# Side-chain substitutions in a minibinder against 5-formyltetrahydrofolate cyclo-ligase

The starting design is a 72-residue minibinder whose three helices sit against a loop-rich surface of 5-formyltetrahydrofolate cyclo-ligase from Actinomycetaceae. All structures and effects on binding described here are computational predictions, not measurements.

Target sequence: MTISSLTLPDISQLEVEEGKQVLRSAIRAHRKQRGRKMLHTYSQQWVDTVLRFVGDRTIVACYVSVNQEPPTREVIDALCRAGKRVLLPKLGPGLTRAWGFYGLGDELVELAPGRPPEPASAALQSNVLDTVEALVIPALAVSWRGARLGQGGGWYDRALKQVSPDALIGAMVYPEEYISENIPQDEMDVSIPYVIHPTRIEMTAAADESCPQFD

Starting design: MSKIDQWFEREVKKGLKRVKKRLLKENGIKVSKKLSKELVKELVFYYLVGGFYFSEGNVEAFAEWFIKKNLQ

Predicted complex (target, then binder):
Amino acid sequence: MTISSLTLPDISQLEVEEGKQVLRSAIRAHRKQRGRKMLHTYSQQWVDTVLRFVGDRTIVACYVSVNQEPPTREVIDALCRAGKRVLLPKLGPGLTRAWGFYGLGDELVELAPGRPPEPASAALQSNVLDTVEALVIPALAVSWRGARLGQGGGWYDRALKQVSPDALIGAMVYPEEYISENIPQDEMDVSIPYVIHPTRIEMTAAADESCPQFD
Amino acid sequence: MSKIDQWFEREVKKGLKRVKKRLLKENGIKVSKKLSKELVKELVFYYLVGGFYFSEGNVEAFAEWFIKKNLQ
């Protein structure tokens, strides 16, 4: 049927990083309630919604979902079928943050437990992000103000600072993870203009007048 | 080292402690201090570059994998 409502703990008395970790734990625990049928339905819905979000853009950066993250395996294949050039995270030489192109049917390789699977293609340096027209990122939650709560490793925070200012940016979160509660931010955190739910695209207060509207 | 780095290092050490206790009890494997330090350093590095998805389960899975890989 349905899962319980997401009830977030009160973090008002906690320091920023402690508050973030308390929120992360609560949201990760809540995500575990979803069964395979619900996740399958959401995955199919997200395919359509992400394609609508990306629109005519050609070069798209996305993530490879792990654990209970909003699923992207069907999403990245659908982007490829739609003729998009898809970039996914990988580590490059010297364990640098890099990106690799993903084609339909390519293998994604898990190099160690806990590391997200990555494409086997050539590692492209982060300046490839200058060419990215749409960036679809993971998040545990996004506030109405556009504050993003990520997994904590900082990959997408850095990507957000490196993409073209014209790039379309959206975070995939489950419907209950677009929240009215405050998400603590420091100077390194970047607010985002869009949230991509399974069937809807929401604009946050971080969107400006140049951001396209979606129905 | 930043407060974020220190927090993650503590989480790794907690997970490593649980794995070391289990491997000793179940397999008779004693993990050296040197190997423990190498594990913590490597996992912290992956986290800092954004190449590791944090969960207590993933920390323990990585730790066990790393230890067994380095016993050969």

In helix 1, binder Trp7 rests on target Gln21. Helix 2 sets Phe45 against target Leu95, Tyr46 against target Leu91, Leu95 and Arg115, and Tyr47 against target Gly152, while the backbone of its Leu48 and Val49 hydrogen-bonds to target Arg97. The following binder loop places Phe52 on target Gly114 and Tyr53 among target Val66, Asn67, Glu69 and Gln151. From helix 3, Asn58, Phe62 and Trp65 cover the target's Ala112–Gly114 stretch.

Each candidate is made from, and compared with, the parent, meaning the best design so far.

## 1. Phe45Val/Phe52Ser

The Phe45Val/Phe52Ser candidate ranks far lower than the starting design. In the parent, the two rings lie on target Leu95 and Gly114, respectively. Both replacements offer less nonpolar surface, which may explain the fall, but the candidate cannot be placed reliably on the target and neither substitution can be singled out.

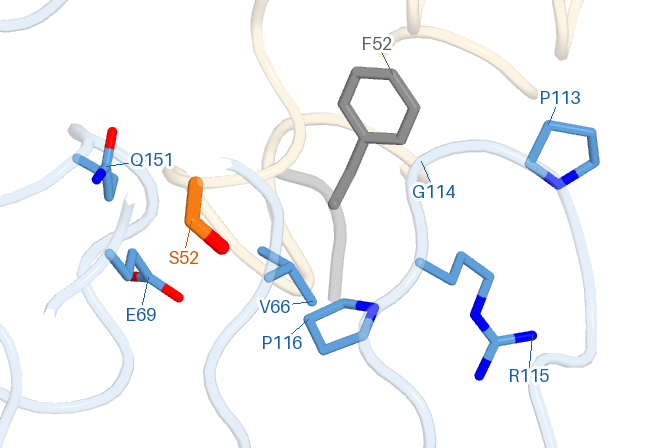
Phe52Ser overlaid on the parent's pose near target Gly114, Arg115 and Pro116, with the old side chain gray, the new one orange and target residues blue. These views use one predicted model apiece and draw its polar contacts as dashes; some don't hold up in repeat predictions, and the text doesn't count them.

## 2. Ala61Leu

Ala61Leu ranks lower and is not kept. Alanine at this helix 3 position only grazes target Pro113, and leucine does no more despite its size. Elsewhere, binder Gly51 gains a backbone hydrogen bond to target Arg115. These contacts do not explain the decline.

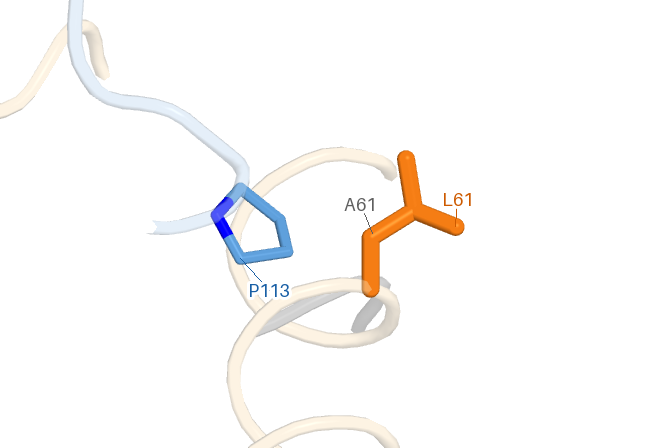
Ala61Leu beside target Pro113.

## 3. Tyr46Phe/Phe62Ile

With Tyr46Phe/Phe62Ile, the design ranks far lower. Binder Tyr46, which lies against target Leu91, Leu95 and Arg115, loses its hydroxyl, and the flat ring covering target Ala112 becomes a branched aliphatic group. No dependable complex is predicted, so either loss, or both, could be responsible.

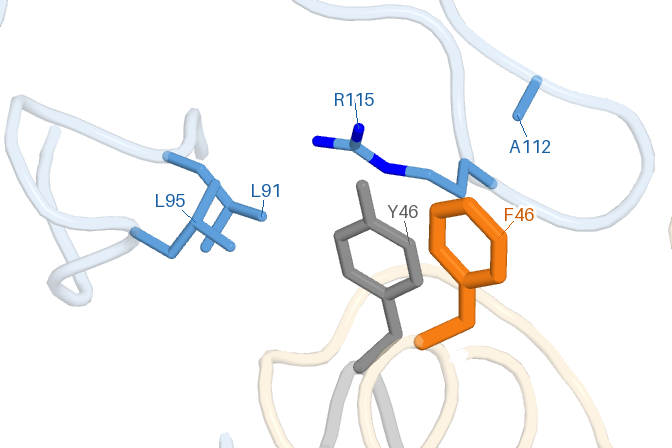
Tyr46Phe superimposed on the parent's pose, with target Leu91, Leu95, Ala112 and Arg115.

## 4. Phe45Met/Phe52Arg

Phe45Met/Phe52Arg ranks far lower than the parent. Methionine keeps a nonpolar group at the position facing target Leu95, whereas arginine brings a charge to the one covering target Gly114, next to target Arg115. The second change is chemically the harsher, but the binder's placement is too uncertain to show which matters more.

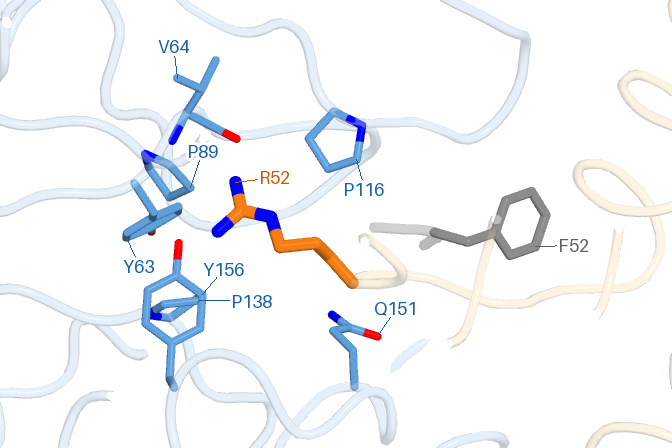
Phe52Arg laid onto the parent's pose, with target Tyr63, Val64, Pro116 and Gln151.

## 5. Tyr53Arg/Phe54Glu

The candidate carrying Tyr53Arg/Phe54Glu ranks far lower, leaving the starting design as parent. Binder Tyr53 ordinarily fits against target Val66 and its neighbours and hydrogen-bonds to target Gln151, while binder Phe54 brushes target Arg28. The candidate has no trustworthy pose. Two charged side chains may be poor replacements for rings in this loop, since shielding a charge from water is costly.

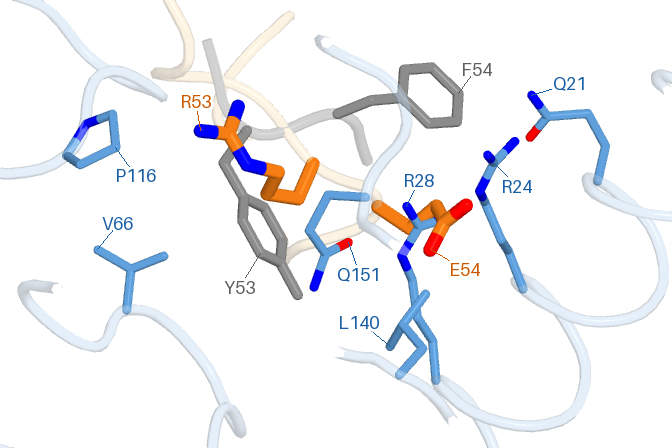
Tyr53Arg/Phe54Glu overlaid on the parent's pose, with target Arg24, Arg28, Val66 and Gln151.

## 6. Ile4Ser/Tyr53Val

Ile4Ser/Tyr53Val ranks far higher and becomes the parent. Binder Val53 gives up tyrosine's contacts with target Asn67 and Gln151, retains those with Val66 and Glu69, and adds one with target Pro116. Its backbone hydrogen bond to target Gly114 survives. Binder Ser4, like the isoleucine before it, makes only glancing contact near target Glu17.

Elsewhere, binder Tyr46 gains a hydrogen bond to target Arg115, and binder Val49 and Phe54 settle against target Leu91 and Arg28, respectively. A compact valine may let the loop seat better, although the two substitutions are not tested separately.

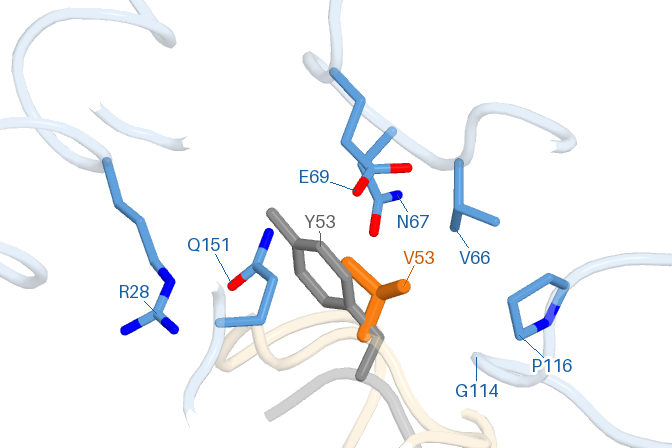
Tyr53Val among target Val66, Glu69, Gly114, Pro116 and Gln151.

## 7. Gly51Ala

Gly51Ala ranks higher and is carried forward. The binder's glycine only skims target Gly114, Arg115 and Pro116, whereas alanine reaches target Leu91, which binder Val49 now ceases to contact. The added methyl group plausibly fills a small nonpolar space, and it may also restrain the loop.

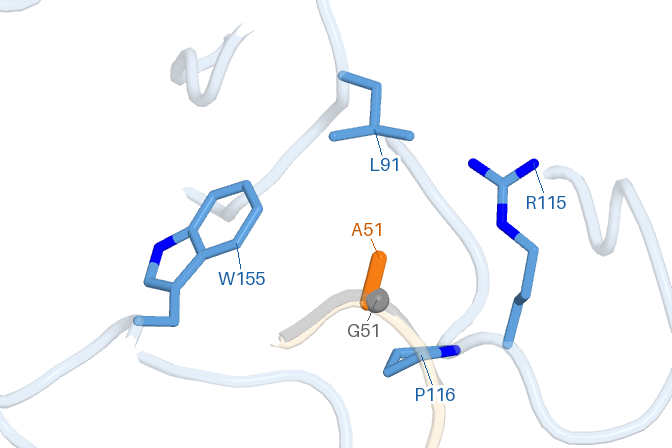
Gly51Ala with target Leu91, Arg115, Pro116 and Trp155.

## 8. Gly57Glu

Gly57Glu leaves the ranking essentially unchanged, and the parent stays. Glycine at this helix 3 position has no consistent partner, while glutamate forms a salt bridge with target Lys32. Such a pair may gain little more than it pays to displace water.

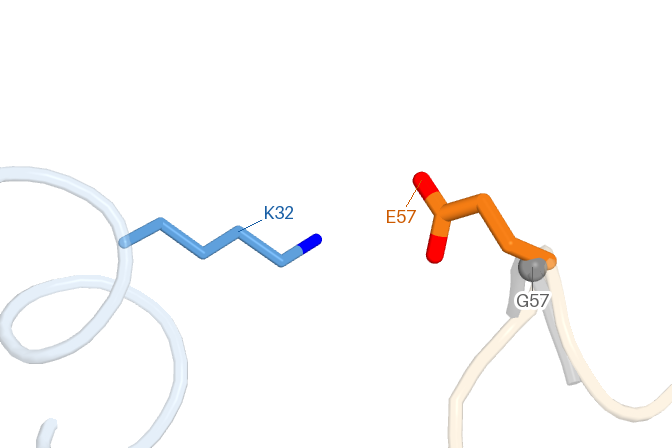
Gly57Glu and target Lys32.

## 9. Leu48Ala/Gly57Glu

Together, Leu48Ala/Gly57Glu rank higher, and both pass to the new parent. Binder Glu57 again pairs with target Lys32, and binder Ala48 retains leucine's backbone hydrogen bond to target Arg97. Because Gly57Glu alone is neutral, the gain appears to need Leu48Ala, by itself or in concert with the glutamate. The contacts do not reveal why the shorter side chain helps.

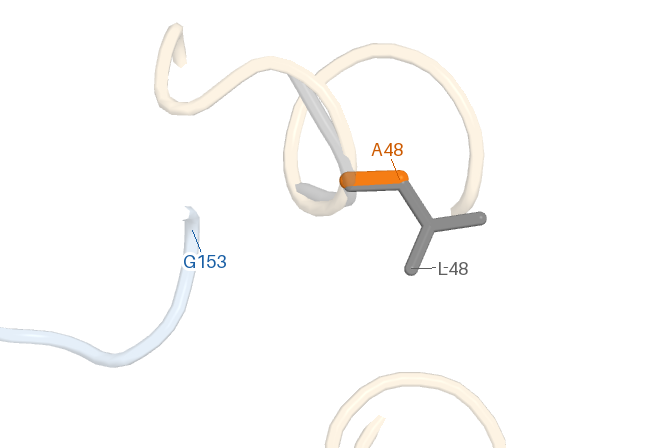
Leu48Ala near target Gly153.

## 10. Val49Leu/Ala61Met

Val49Leu/Ala61Met ranks about level with the parent and is not adopted. Binder Leu49 keeps the backbone hydrogen bond to target Arg97 and adds packing against target Leu91 and Arg97. Binder Met61 rests on target Pro113, as alanine does in this parent, and binder Tyr47 gains a hydrogen bond to the backbone of target Gln151. The extra contacts bring no evident gain in predicted binding.

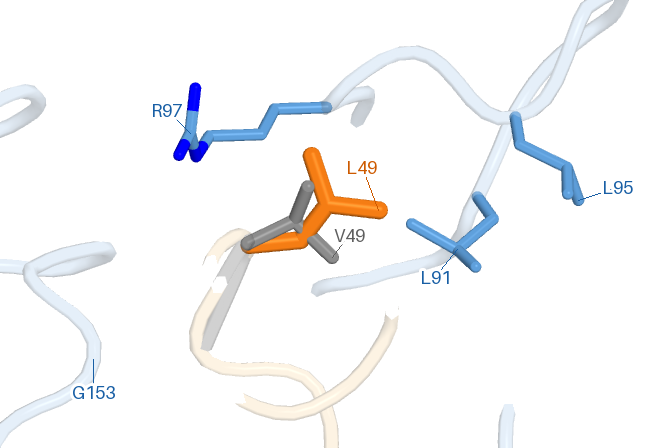
Val49Leu with target Leu91, Leu95, Arg97 and Gly153.

## 11. Phe45Arg/Gly50Ala

Phe45Arg/Gly50Ala yields a design that ranks far lower. Binder Arg45 still lies on target Leu95. Binder Gly50 lightly touches target Gly153 and Trp155, but its replacement meets target Leu91 and Arg115, with a backbone hydrogen bond to the latter.

Nearby contacts shift too. Binder Ala51 moves from target Leu91 to Trp155, and the hydrogen bonds from binder Tyr46 to target Arg115 and binder Val49 to target Arg97 disappear. Glycine may permit a turn that alanine distorts, though a charge beside target Leu95 could also contribute.

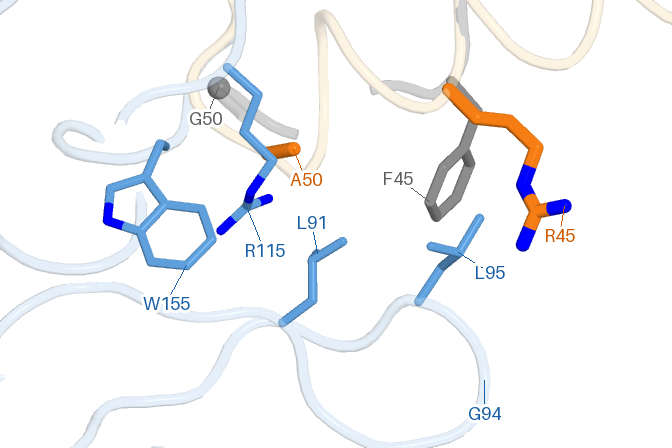
Phe45Arg/Gly50Ala, with the parent laid onto the new pose, near target Leu91, Leu95, Arg115 and Trp155.

## 12. Phe52Tyr/Phe62Asp

The Phe52Tyr/Phe62Asp pair ranks far lower. The parent's rings cover target Gly114 and Ala112, respectively, and the candidate finds no well-defined position. Aspartate seems a poor partner for alanine's methyl group, and the added hydroxyl may not fit, but their effects cannot be separated.

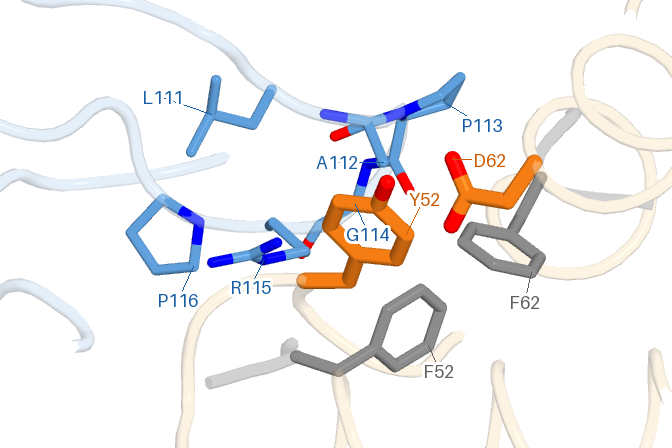
Phe52Tyr/Phe62Asp superimposed on the parent's pose, along target Leu111 to Pro116.

## 13. Asn27Glu

Asn27Glu makes no appreciable difference to the ranking and is left out. Neither side chain at this helix 1 position engages the target consistently, which fits the outcome. A salt bridge between binder Lys3 and target Glu15 is lost at no apparent cost.

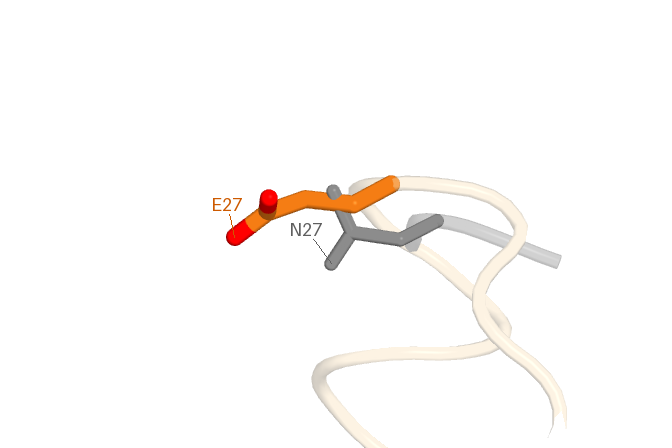
Asn27Glu, with no target residue near enough to be drawn.

## 14. Ser4Glu/Phe45Ala

Ser4Glu/Phe45Ala ranks about the same as the parent, which is retained. Binder Glu4 trades serine's hydrogen bond to target Glu17 for a salt bridge with target Arg24 and contact with target Gly152, while sitting close to the like charge of that same Glu17. Binder Ala45 scarcely reaches target Leu95, but binder Tyr46 takes up that contact and loses its hydrogen bond to target Arg115. Gains and losses may cancel, or the ring at binder position 45 may be dispensable.

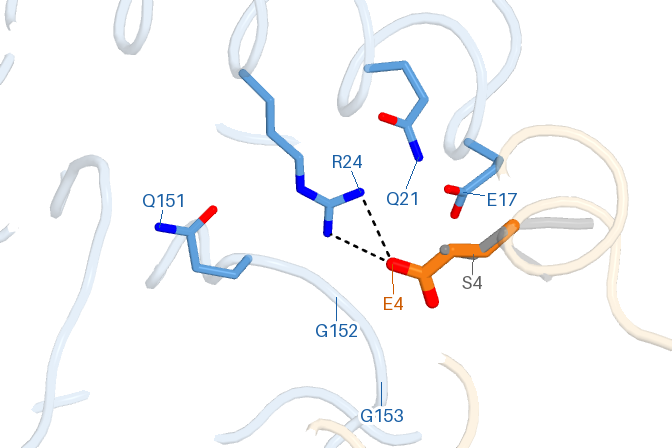
Ser4Glu with target Glu17, Gln21, Arg24 and Gly152.

## 15. Tyr46Gln/Ala51Arg

With Tyr46Gln/Ala51Arg, the candidate ranks lower. Binder Gln46 preserves packing and hydrogen bonding with target Arg115 but loses target Leu91. Binder Arg51 extends across target Pro89, Leu91, Pro116 and Trp155, forming a salt bridge with target Glu118 and a hydrogen bond to the target backbone at Pro116. It also approaches the positive charge of target Arg115. That repulsion, the missing ring or both may outweigh the new contacts.

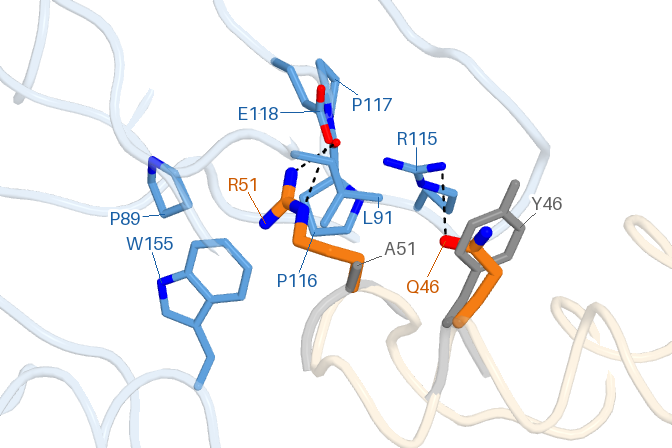
Tyr46Gln/Ala51Arg among target Leu91, Arg115, Pro116, Glu118 and Trp155.

## The best design and what the target favors

The best design is candidate 9, which carries Ile4Ser/Leu48Ala/Gly51Ala/Tyr53Val/Gly57Glu. It ranks far higher than the start, and its interface is confidently predicted.

Final design: MSKSDQWFEREVKKGLKRVKKRLLKENGIKVSKKLSKELVKELVFYYAVGAFVFSEENVEAFAEWFIKKNLQ

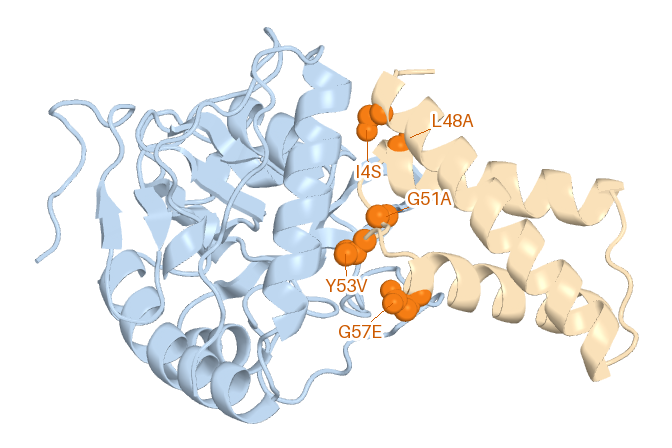
The whole final complex, with the target pale blue, the binder pale orange and side chains that differ from the start as orange spheres.

The predictions favor a binder that covers the target's Ala112–Pro116 loop and Leu91 with aromatic side chains, here binder Tyr46, Phe52, Phe62 and Trp65. Every candidate altering one of the first three ranks lower or far lower, though always with a second substitution, and Trp65 is untested. Backbone hydrogen bonds from binder positions 48 and 49 to target Arg97, and from position 53 to target Gly114, complete this core.

Between the rings, the favored binder residues are compact: alanine at 51 and, on evidence from paired substitutions, valine at 53, alanine at 48 and glycine at 50. Binder positions 4, 27, 45 and 49 tolerate some change, and the salt bridge from binder Glu57 to target Lys32 brings no clear benefit alone.

The predictions disfavor leucine at binder position 61, as well as the candidates that put charges at positions 45, 51 to 54 or 62. Larger side chains and added contacts do not by themselves improve predicted binding, which appears to depend more on a close fit of small residues between the aromatic ones.